User: Which surface does this nanobody cover on its target, a PadR N-terminal domain-containing transcription regulator from Gammaproteobacteria?

Target: MSDTEPHLKKFQKELSTGTVSLVLLAVLAQSGEPLYGYQIAKRLEQTGDPLLGGKQSALYPVLRNLSAAGLADSHVEPSVSGPPRRYYRITPLGRRVLAEWRTSWDTTRQSVDAVLEGQLR

Starting nanobody: EVQLVESGGGLVQPGGSLTLSCAASGFTFSLYMMAWYRQAPGKKRELVAGVFPGGSTIYMDSVKGRFTISRDNAKNSVYLQMNSLRAEDTAVYYCAAFSPFASHFIYWGQGTLVTVSS

Predicted structure:
């Protein structure tokens, strides 16, 4: 129904916004090599979430904050035929933080599922 | 509004001790990883120590055994006990809070200056 669609879109956007740092850090951790924006965006498309698989330009503020916090490192590779590419790699601190964020996510997911399934005790 | 207010910085002699404090407000403190970062002149800001919601800690190698991070969830505060201070510990120290569920996942304090000099 058309009157429910704006509510669903808002819910999906808020959920994606709230999880984007977790998902980005996990994508970097799963890679065996540094990734640049296009490669990261392509891997996010594989999650099936259209908001996470959006334009790669929407990812750079999150990647910048991950780098500023020391959770990811980056380096620039110049290109003769195009713009330089910034590659990102998870750091040892980033892996530690990711492990804690996964635990927090698991707890949150289980709590929400318990409410939705009527298991409030 | 999220606020992180550092205190306890100052001038101290090599080998001395200092305790930094960070009072936090505007978020559910017990759910956040809390950390201390430092930035010396001309250097990148770097993690010094962190404490997770469950109480586990992480330290940069050069401060292990000398610095201790702790948190008091009842007081919404995180502390850094710095012992056996060295000249290379001179920096502006920043309190940081990590939100696991927001695109603005990190908040920074204004910093407190620690100077280790004879």

Advisor: It covers a mostly helical surface made up of target Ser21 and residues from two stretches, Asn65 to Leu71 and Leu93 to Trp105. The structures and binding effects described here may be plausible, but all are computed rather than measured. Numbering is sequential along each chain, with no antibody scheme. Each step alters the template, meaning the best design so far.

User: Can you tell me whether p.Phe105Thr damages the interface?

Advisor: Yes, predicted binding suffers greatly. Binder Phe105, in CDR3, nestles among target Ser21, Asn65, Leu66, Ala69, Leu71 and Trp101. With threonine, no reliable bound arrangement emerges. A small polar side chain probably cannot fill this largely hydrophobic site.

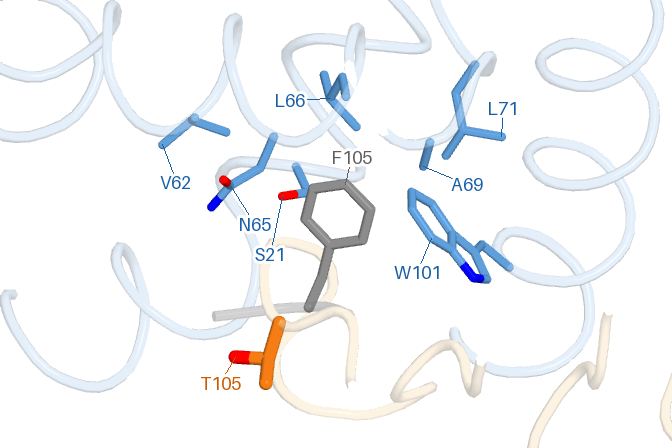
The p.Phe105Thr change, with the old side chain gray, the new one orange, and target Ser21, Asn65, Leu66, Ala69, Leu71 and Trp101 blue. These views use one predicted model apiece and draw its polar contacts as dashes; the text goes by what most predictions agree on, which may be fewer bonds.

User: Would you expect p.Ser56Tyr to destabilise the complex?

Advisor: Yes, the complex is predicted to be strongly destabilised. Binder Ser56, in CDR2, hydrogen-bonds to target Arg96 and Glu100, whereas the tyrosine variant cannot be placed with confidence. Tyrosine keeps a hydroxyl, but its ring may carry that group too far out.

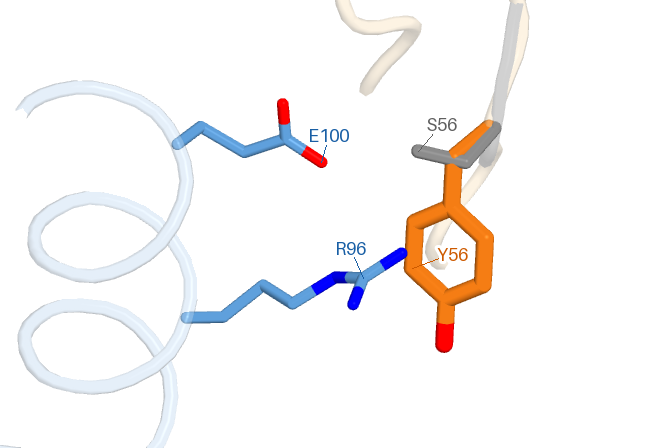
The p.Ser56Tyr variant laid onto the template's pose, beside target Arg96 and Glu100.

User: Does p.Met33Asp/p.Phe101Arg/p.Phe105Pro show enhanced affinity over the template?

Advisor: No, predicted affinity is greatly diminished. In the template, CDR1 Met33 rests on target Val97, CDR3 Phe101 lies against target Ser104 and Trp105, and Phe105 fills its hydrophobic site. The variant's position is uncertain. Two charges and a proline probably suit these surfaces poorly, though no single change can be blamed.

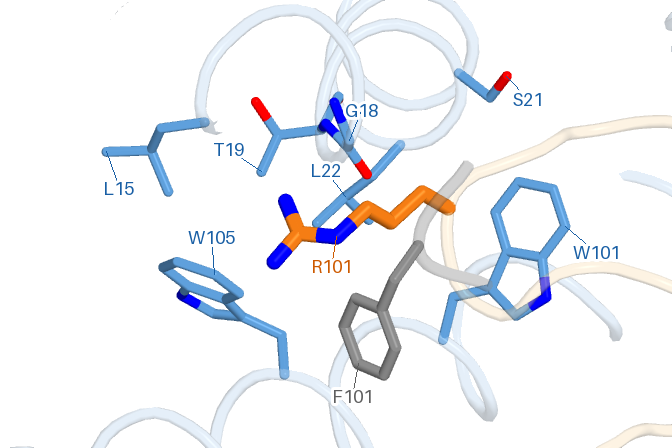
The p.Phe101Arg change, with the variant laid onto the template's pose, near target Leu22, Trp101 and Trp105.

User: Does p.Ser103Ala represent an improvement in binding?

Advisor: No, it is a predicted regression. Binder Ser103, in CDR3, only grazes target Thr17, and the alanine variant has no dependable placement. The hydroxyl may help shape the loop, but so faint a contact does not explain the loss.

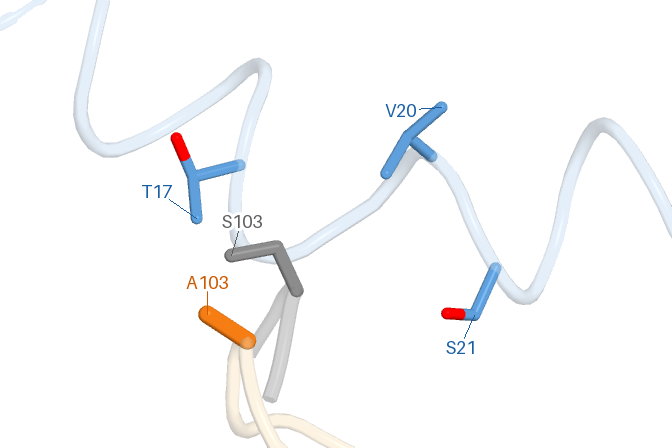
The p.Ser103Ala change near target Thr17, Val20 and Ser21.

User: What is the net effect of altering the template with p.His104Asn?

Advisor: A net gain in predicted binding, so this variant becomes the template. Binder His104, in CDR3, has no lasting target contact, while asparagine brushes target Asn65. The backbone of binder Ala102 also gains a hydrogen bond to target Ser21. The smaller amide may let the loop settle more favorably.

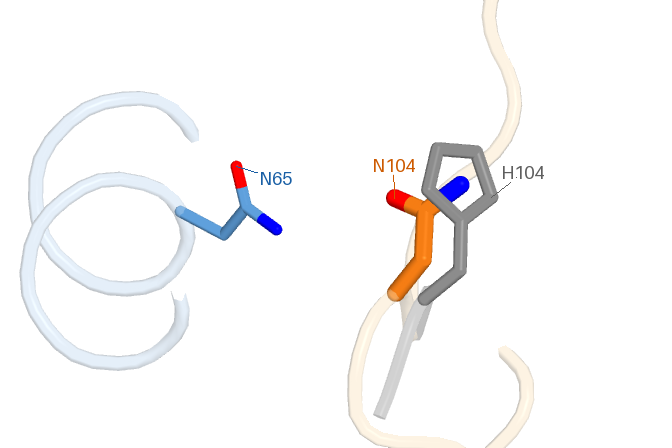
The p.His104Asn change beside target Asn65.

User: Does p.Phe105Ile damage the interface?

Advisor: Yes, binding is expected to suffer badly. The binder gives up the ring that spans target Leu66, Leu71, Trp101 and their neighbors, and no clear binding mode remains. Isoleucine is hydrophobic too, which suggests that the site needs the ring's size or flat shape as well.

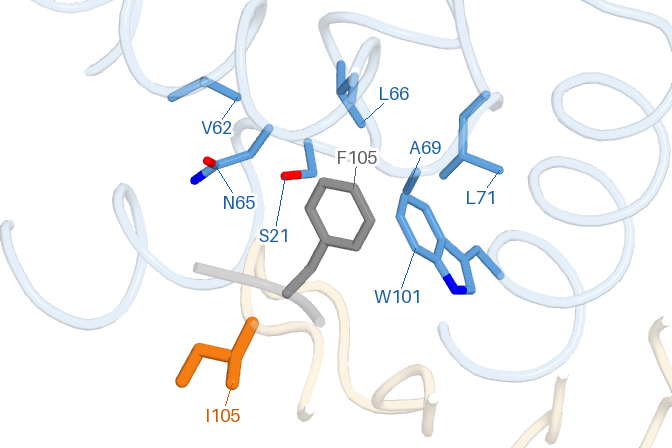
The p.Phe105Ile change among target Ser21, Asn65, Leu66, Leu71 and Trp101.

User: Would you expect p.Ala102His to destabilise the complex?

Advisor: No, modelled stability stays about the same, and the template is kept. The backbone hydrogen bond from CDR3 Ala102 to target Ser21 gives way to a faint histidine contact with target Thr17, and binder Met33 stops resting on target Val97. The contacts do not explain why these losses are tolerated.

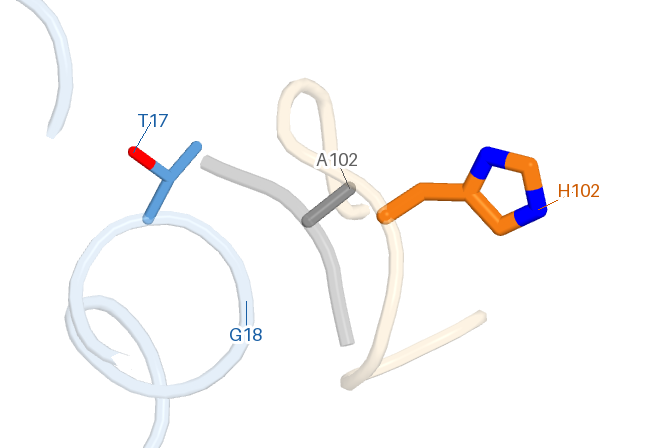
The p.Ala102His change near target Thr17 and Gly18.

User: With Asn104 now in the binder, does p.Phe105Thr enhance affinity over the template?

Advisor: No, computed affinity is again sharply diminished. Binder Phe105 still reaches from target Ser21 to Leu71 and Trp101, and the threonine variant again cannot be reliably positioned. Asn104 apparently cannot make up for the missing ring.

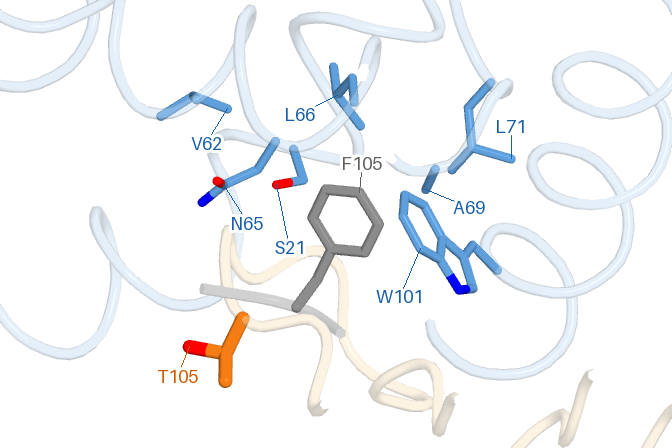
The p.Phe105Thr change among target Ser21, Leu66, Ala69, Leu71 and Trp101.

User: Is p.Ser56Tyr an improvement on this template?

Advisor: No, it is a large predicted regression. Here binder Ser56 only skims target Arg96 and Glu100, yet tyrosine still leaves the complex ill-defined. That points more toward unwelcome bulk than toward lost hydrogen bonds.

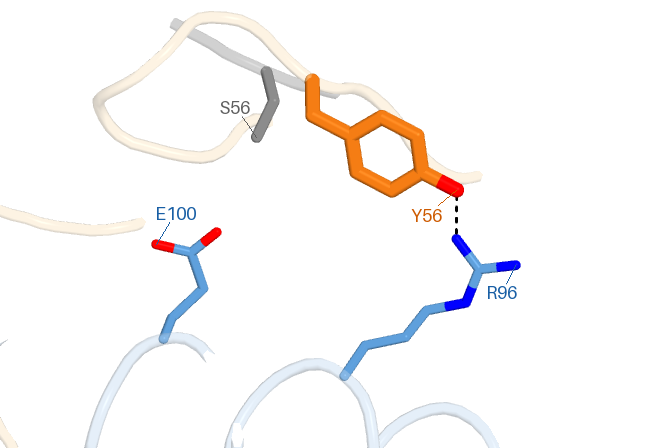
The p.Ser56Tyr change beside target Arg96 and Glu100.

User: What is the net effect of p.Phe105Gln?

Advisor: A large net loss in predicted binding. Phenylalanine's broad contact around target Leu66, Leu71 and Trp101 gives way to an unresolved interface. Glutamine has more reach than threonine, but its polar amide is probably costly to bury among those side chains.

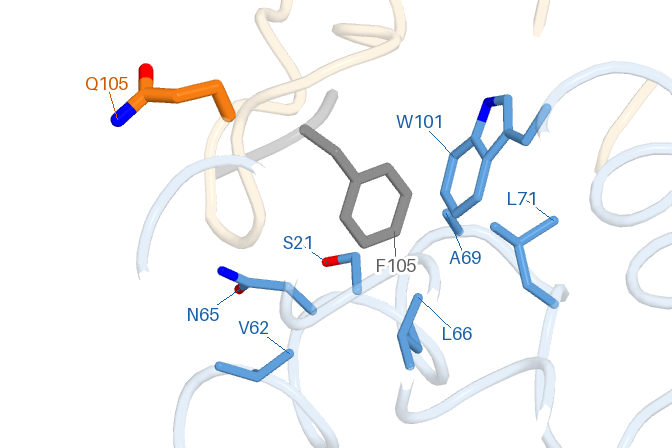
The p.Phe105Gln change among target Asn65, Leu66, Ala69, Leu71 and Trp101.

User: Can you tell me whether p.Ser56Arg damages the interface?

Advisor: Yes, predicted binding suffers, though less than with tyrosine. Binder Ser56 lightly touches target Arg96 and Glu100, while the variant has no trustworthy placement. Arginine could in principle pair with Glu100, but its length and repulsion from Arg96 may outweigh that.

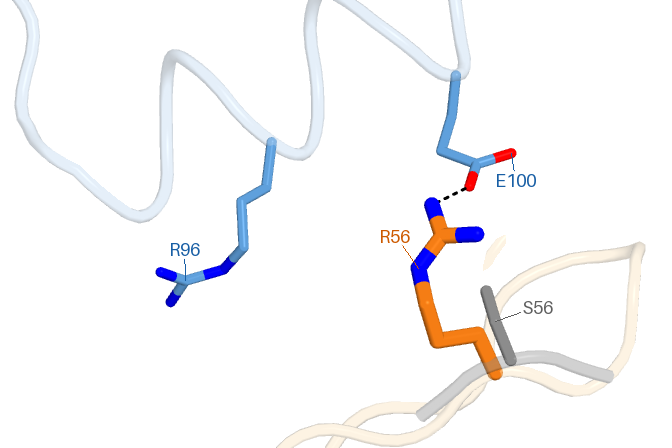
The p.Ser56Arg change beside target Arg96 and Glu100.

User: Would you expect p.Phe52Asp to destabilise the complex?

Advisor: Yes, severe destabilisation is predicted. Binder Phe52, in CDR2, lies against target Val97 and Glu100, and no convincing complex emerges with aspartate. The change probably removes hydrophobic cover from the valine while bringing a negative charge near the glutamate.

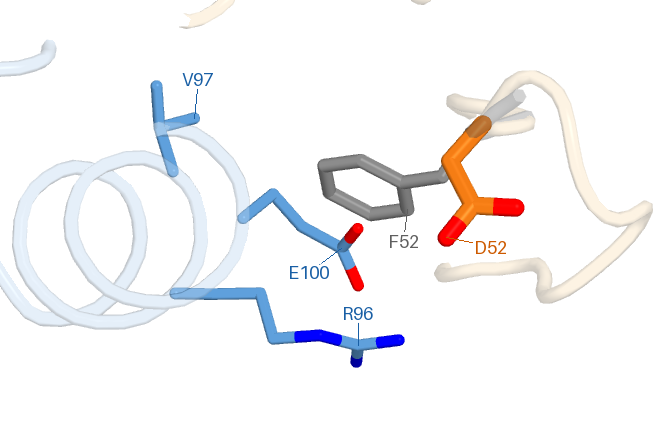
The p.Phe52Asp variant laid onto the template's pose, near target Arg96, Val97 and Glu100.

User: Does p.Phe98Leu show enhanced affinity over the template?

Advisor: Yes, predicted affinity is enhanced, and Leu98 is carried forward. Binder Phe98, in CDR3, presses against target Ala69 and Leu71, whereas leucine just reaches Ala69. Two backbone hydrogen bonds also disappear, from binder Ala102 to target Ser21 and from binder Ser103 to target Thr17. These losses do not explain the gain; perhaps leucine fits better within the nanobody.

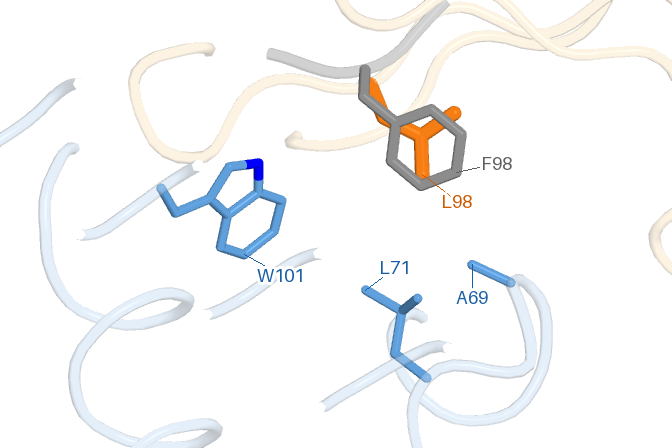
The p.Phe98Leu change near target Ala69, Leu71 and Trp101.

User: Does p.Tyr32Phe/p.Gly54Ser/p.Ile106Leu represent an improvement in binding?

Advisor: Yes, it is a predicted improvement, and all three changes enter the template. Binder position 32, in CDR1, makes no persistent target contact with either ring. In CDR2, Ser54 hydrogen-bonds to target Glu100 where glycine has no steady contact, while binder Ser56 loses its bond to that glutamate. In CDR3, Leu106 keeps isoleucine's contact with target Ala69 and adds Asn65. The new hydroxyl or leucine's different branching may help, but their contributions cannot be separated.

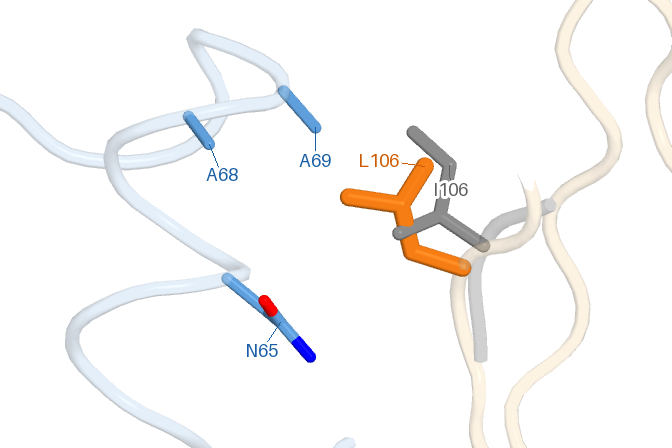
The p.Ile106Leu change beside target Asn65, Ala68 and Ala69.

User: What is the net effect of p.Ser103Ala/p.Asn104His/p.Leu106Ile?

Advisor: A net loss in predicted binding. Binder Asn104 hydrogen-bonds to target Asn65 in this template, and histidine merely grazes it. Binder position 103 loses its faint contact with target Thr17, while Ile106, like leucine, lies against target Asn65 and Ala69. The loss fits the earlier single changes at 103 and 104, though this step isolates neither.

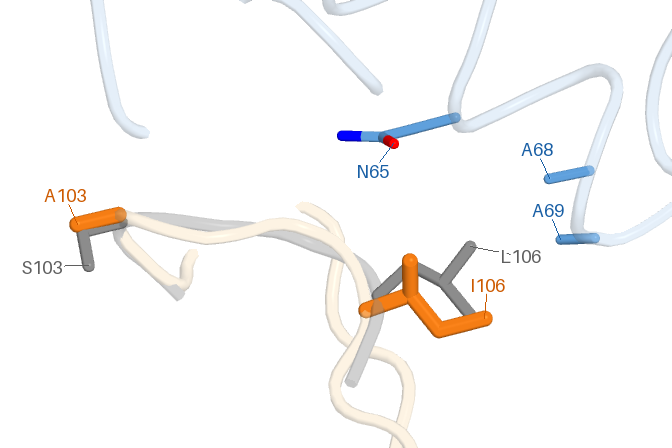
The p.Leu106Ile/p.Ser103Ala changes, with target Asn65, Ala68 and Ala69.

User: Does p.Pro100Asp damage the interface?

Advisor: Yes, binding is expected to suffer. Binder Pro100, in CDR3, sits against target Trp101. Aspartate keeps that contact and adds a hydrogen bond to target Ser104, and binder Leu106 gains contact with target Ala68. The added contacts do not account for the result. Partly burying a charge, or losing proline's rigidity, may cost more than they return.

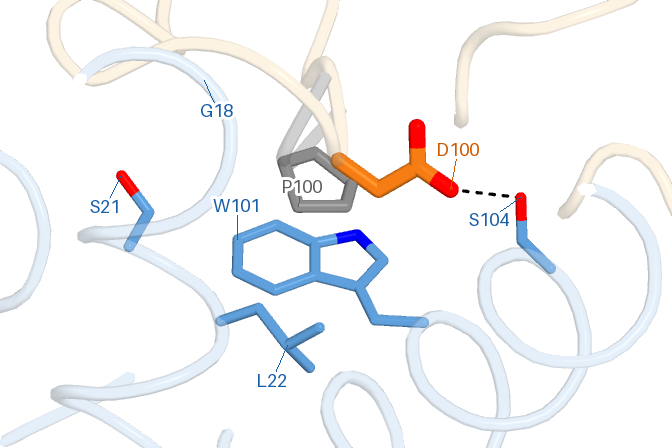
The p.Pro100Asp change near target Ser21, Leu22, Trp101 and Ser104.

User: Would you expect p.Ala102Ile to destabilise the complex?

Advisor: No, computed stability is about the same, so the template stays. Binder Ala102 skims target Gly18, and isoleucine skims Thr17 instead. Binder Asn104 gains a backbone hydrogen bond to target Asn65 and binder Phe105 reaches target Val62, but binder Leu106 loses target Ala69. These shifts may offset one another.

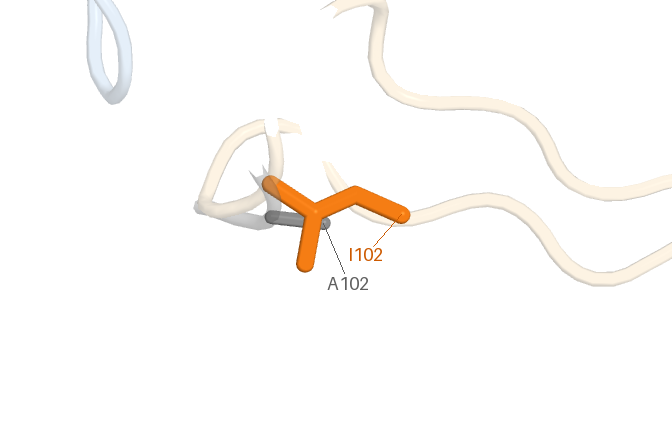
The p.Ala102Ile change, with no target residue close enough to be drawn.

User: Does p.Ser99Trp show enhanced affinity over the template?

Advisor: No, predicted affinity is comparable, and the template is unchanged. Binder Ser99, in CDR3, has only marginal contact with target Trp101, and tryptophan has equally little with target Ser104. The large ring seems to find room without finding a useful surface.

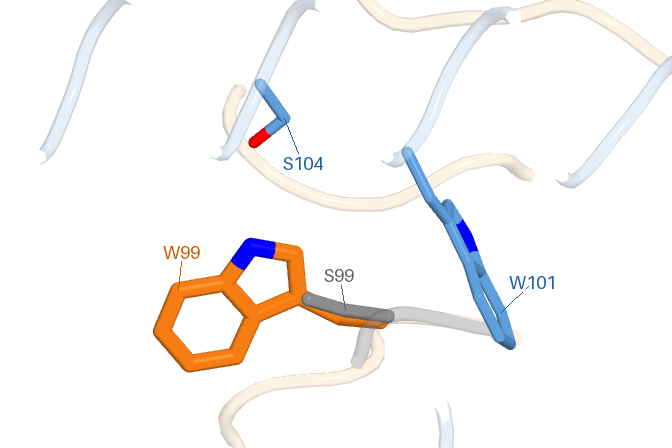
The p.Ser99Trp change near target Trp101 and Ser104.

User: Which design is best overall?

Advisor: The one carrying p.Tyr32Phe/p.Gly54Ser/p.Phe98Leu/p.His104Asn/p.Ile106Leu. It is predicted to bind far better than the starting nanobody, with moderate confidence in the modelled interface.

Final nanobody: EVQLVESGGGLVQPGGSLTLSCAASGFTFSLFMMAWYRQAPGKKRELVAGVFPSGSTIYMDSVKGRFTISRDNAKNSVYLQMNSLRAEDTAVYYCAALSPFASNFLYWGQGTLVTVSS

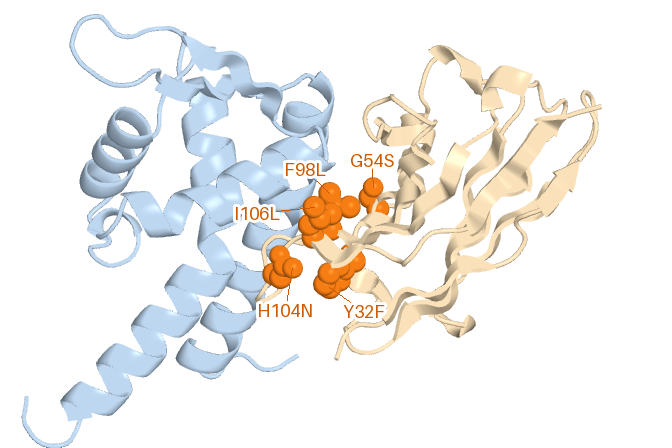
The whole final complex, with the target pale blue, the binder pale orange, and side chains that differ from the start as orange spheres.

User: What does this target want from a binder?

Advisor: The predictions favor two aromatic anchors. Binder Phe105 sits among target Ser21, Asn65, Leu66 and Trp101, and threonine, isoleucine and glutamine all fall far short there. Binder Phe52 covers target Arg96, Val97 and Glu100, although aspartate is the only alternative tried.

Around these, they favor compact polar residues: binder Asn104 bonding to target Asn65, and serines at 56 and 103. Binder Ser54, bonding to target Glu100, and Leu106, against target Asn65 and Ala69, are supported only as part of combined changes. Leucine is preferred to phenylalanine at binder position 98.

Binder Pro100 and Phe101 cover target Trp101 and Trp105 respectively. Binder Met33, Leu47 and Ile58 line the helix bearing target Leu93 and Val97, and framework Tyr37 hydrogen-bonds to the backbone of target Ala69. Of these, only Pro100 is tested alone.

The predictions argue against losing either anchor ring, adding bulk at binder position 56, or placing aspartate at 100, even when it adds a hydrogen bond. The larger side chains tried at binder positions 99 and 102 are tolerated but bring no predicted gain.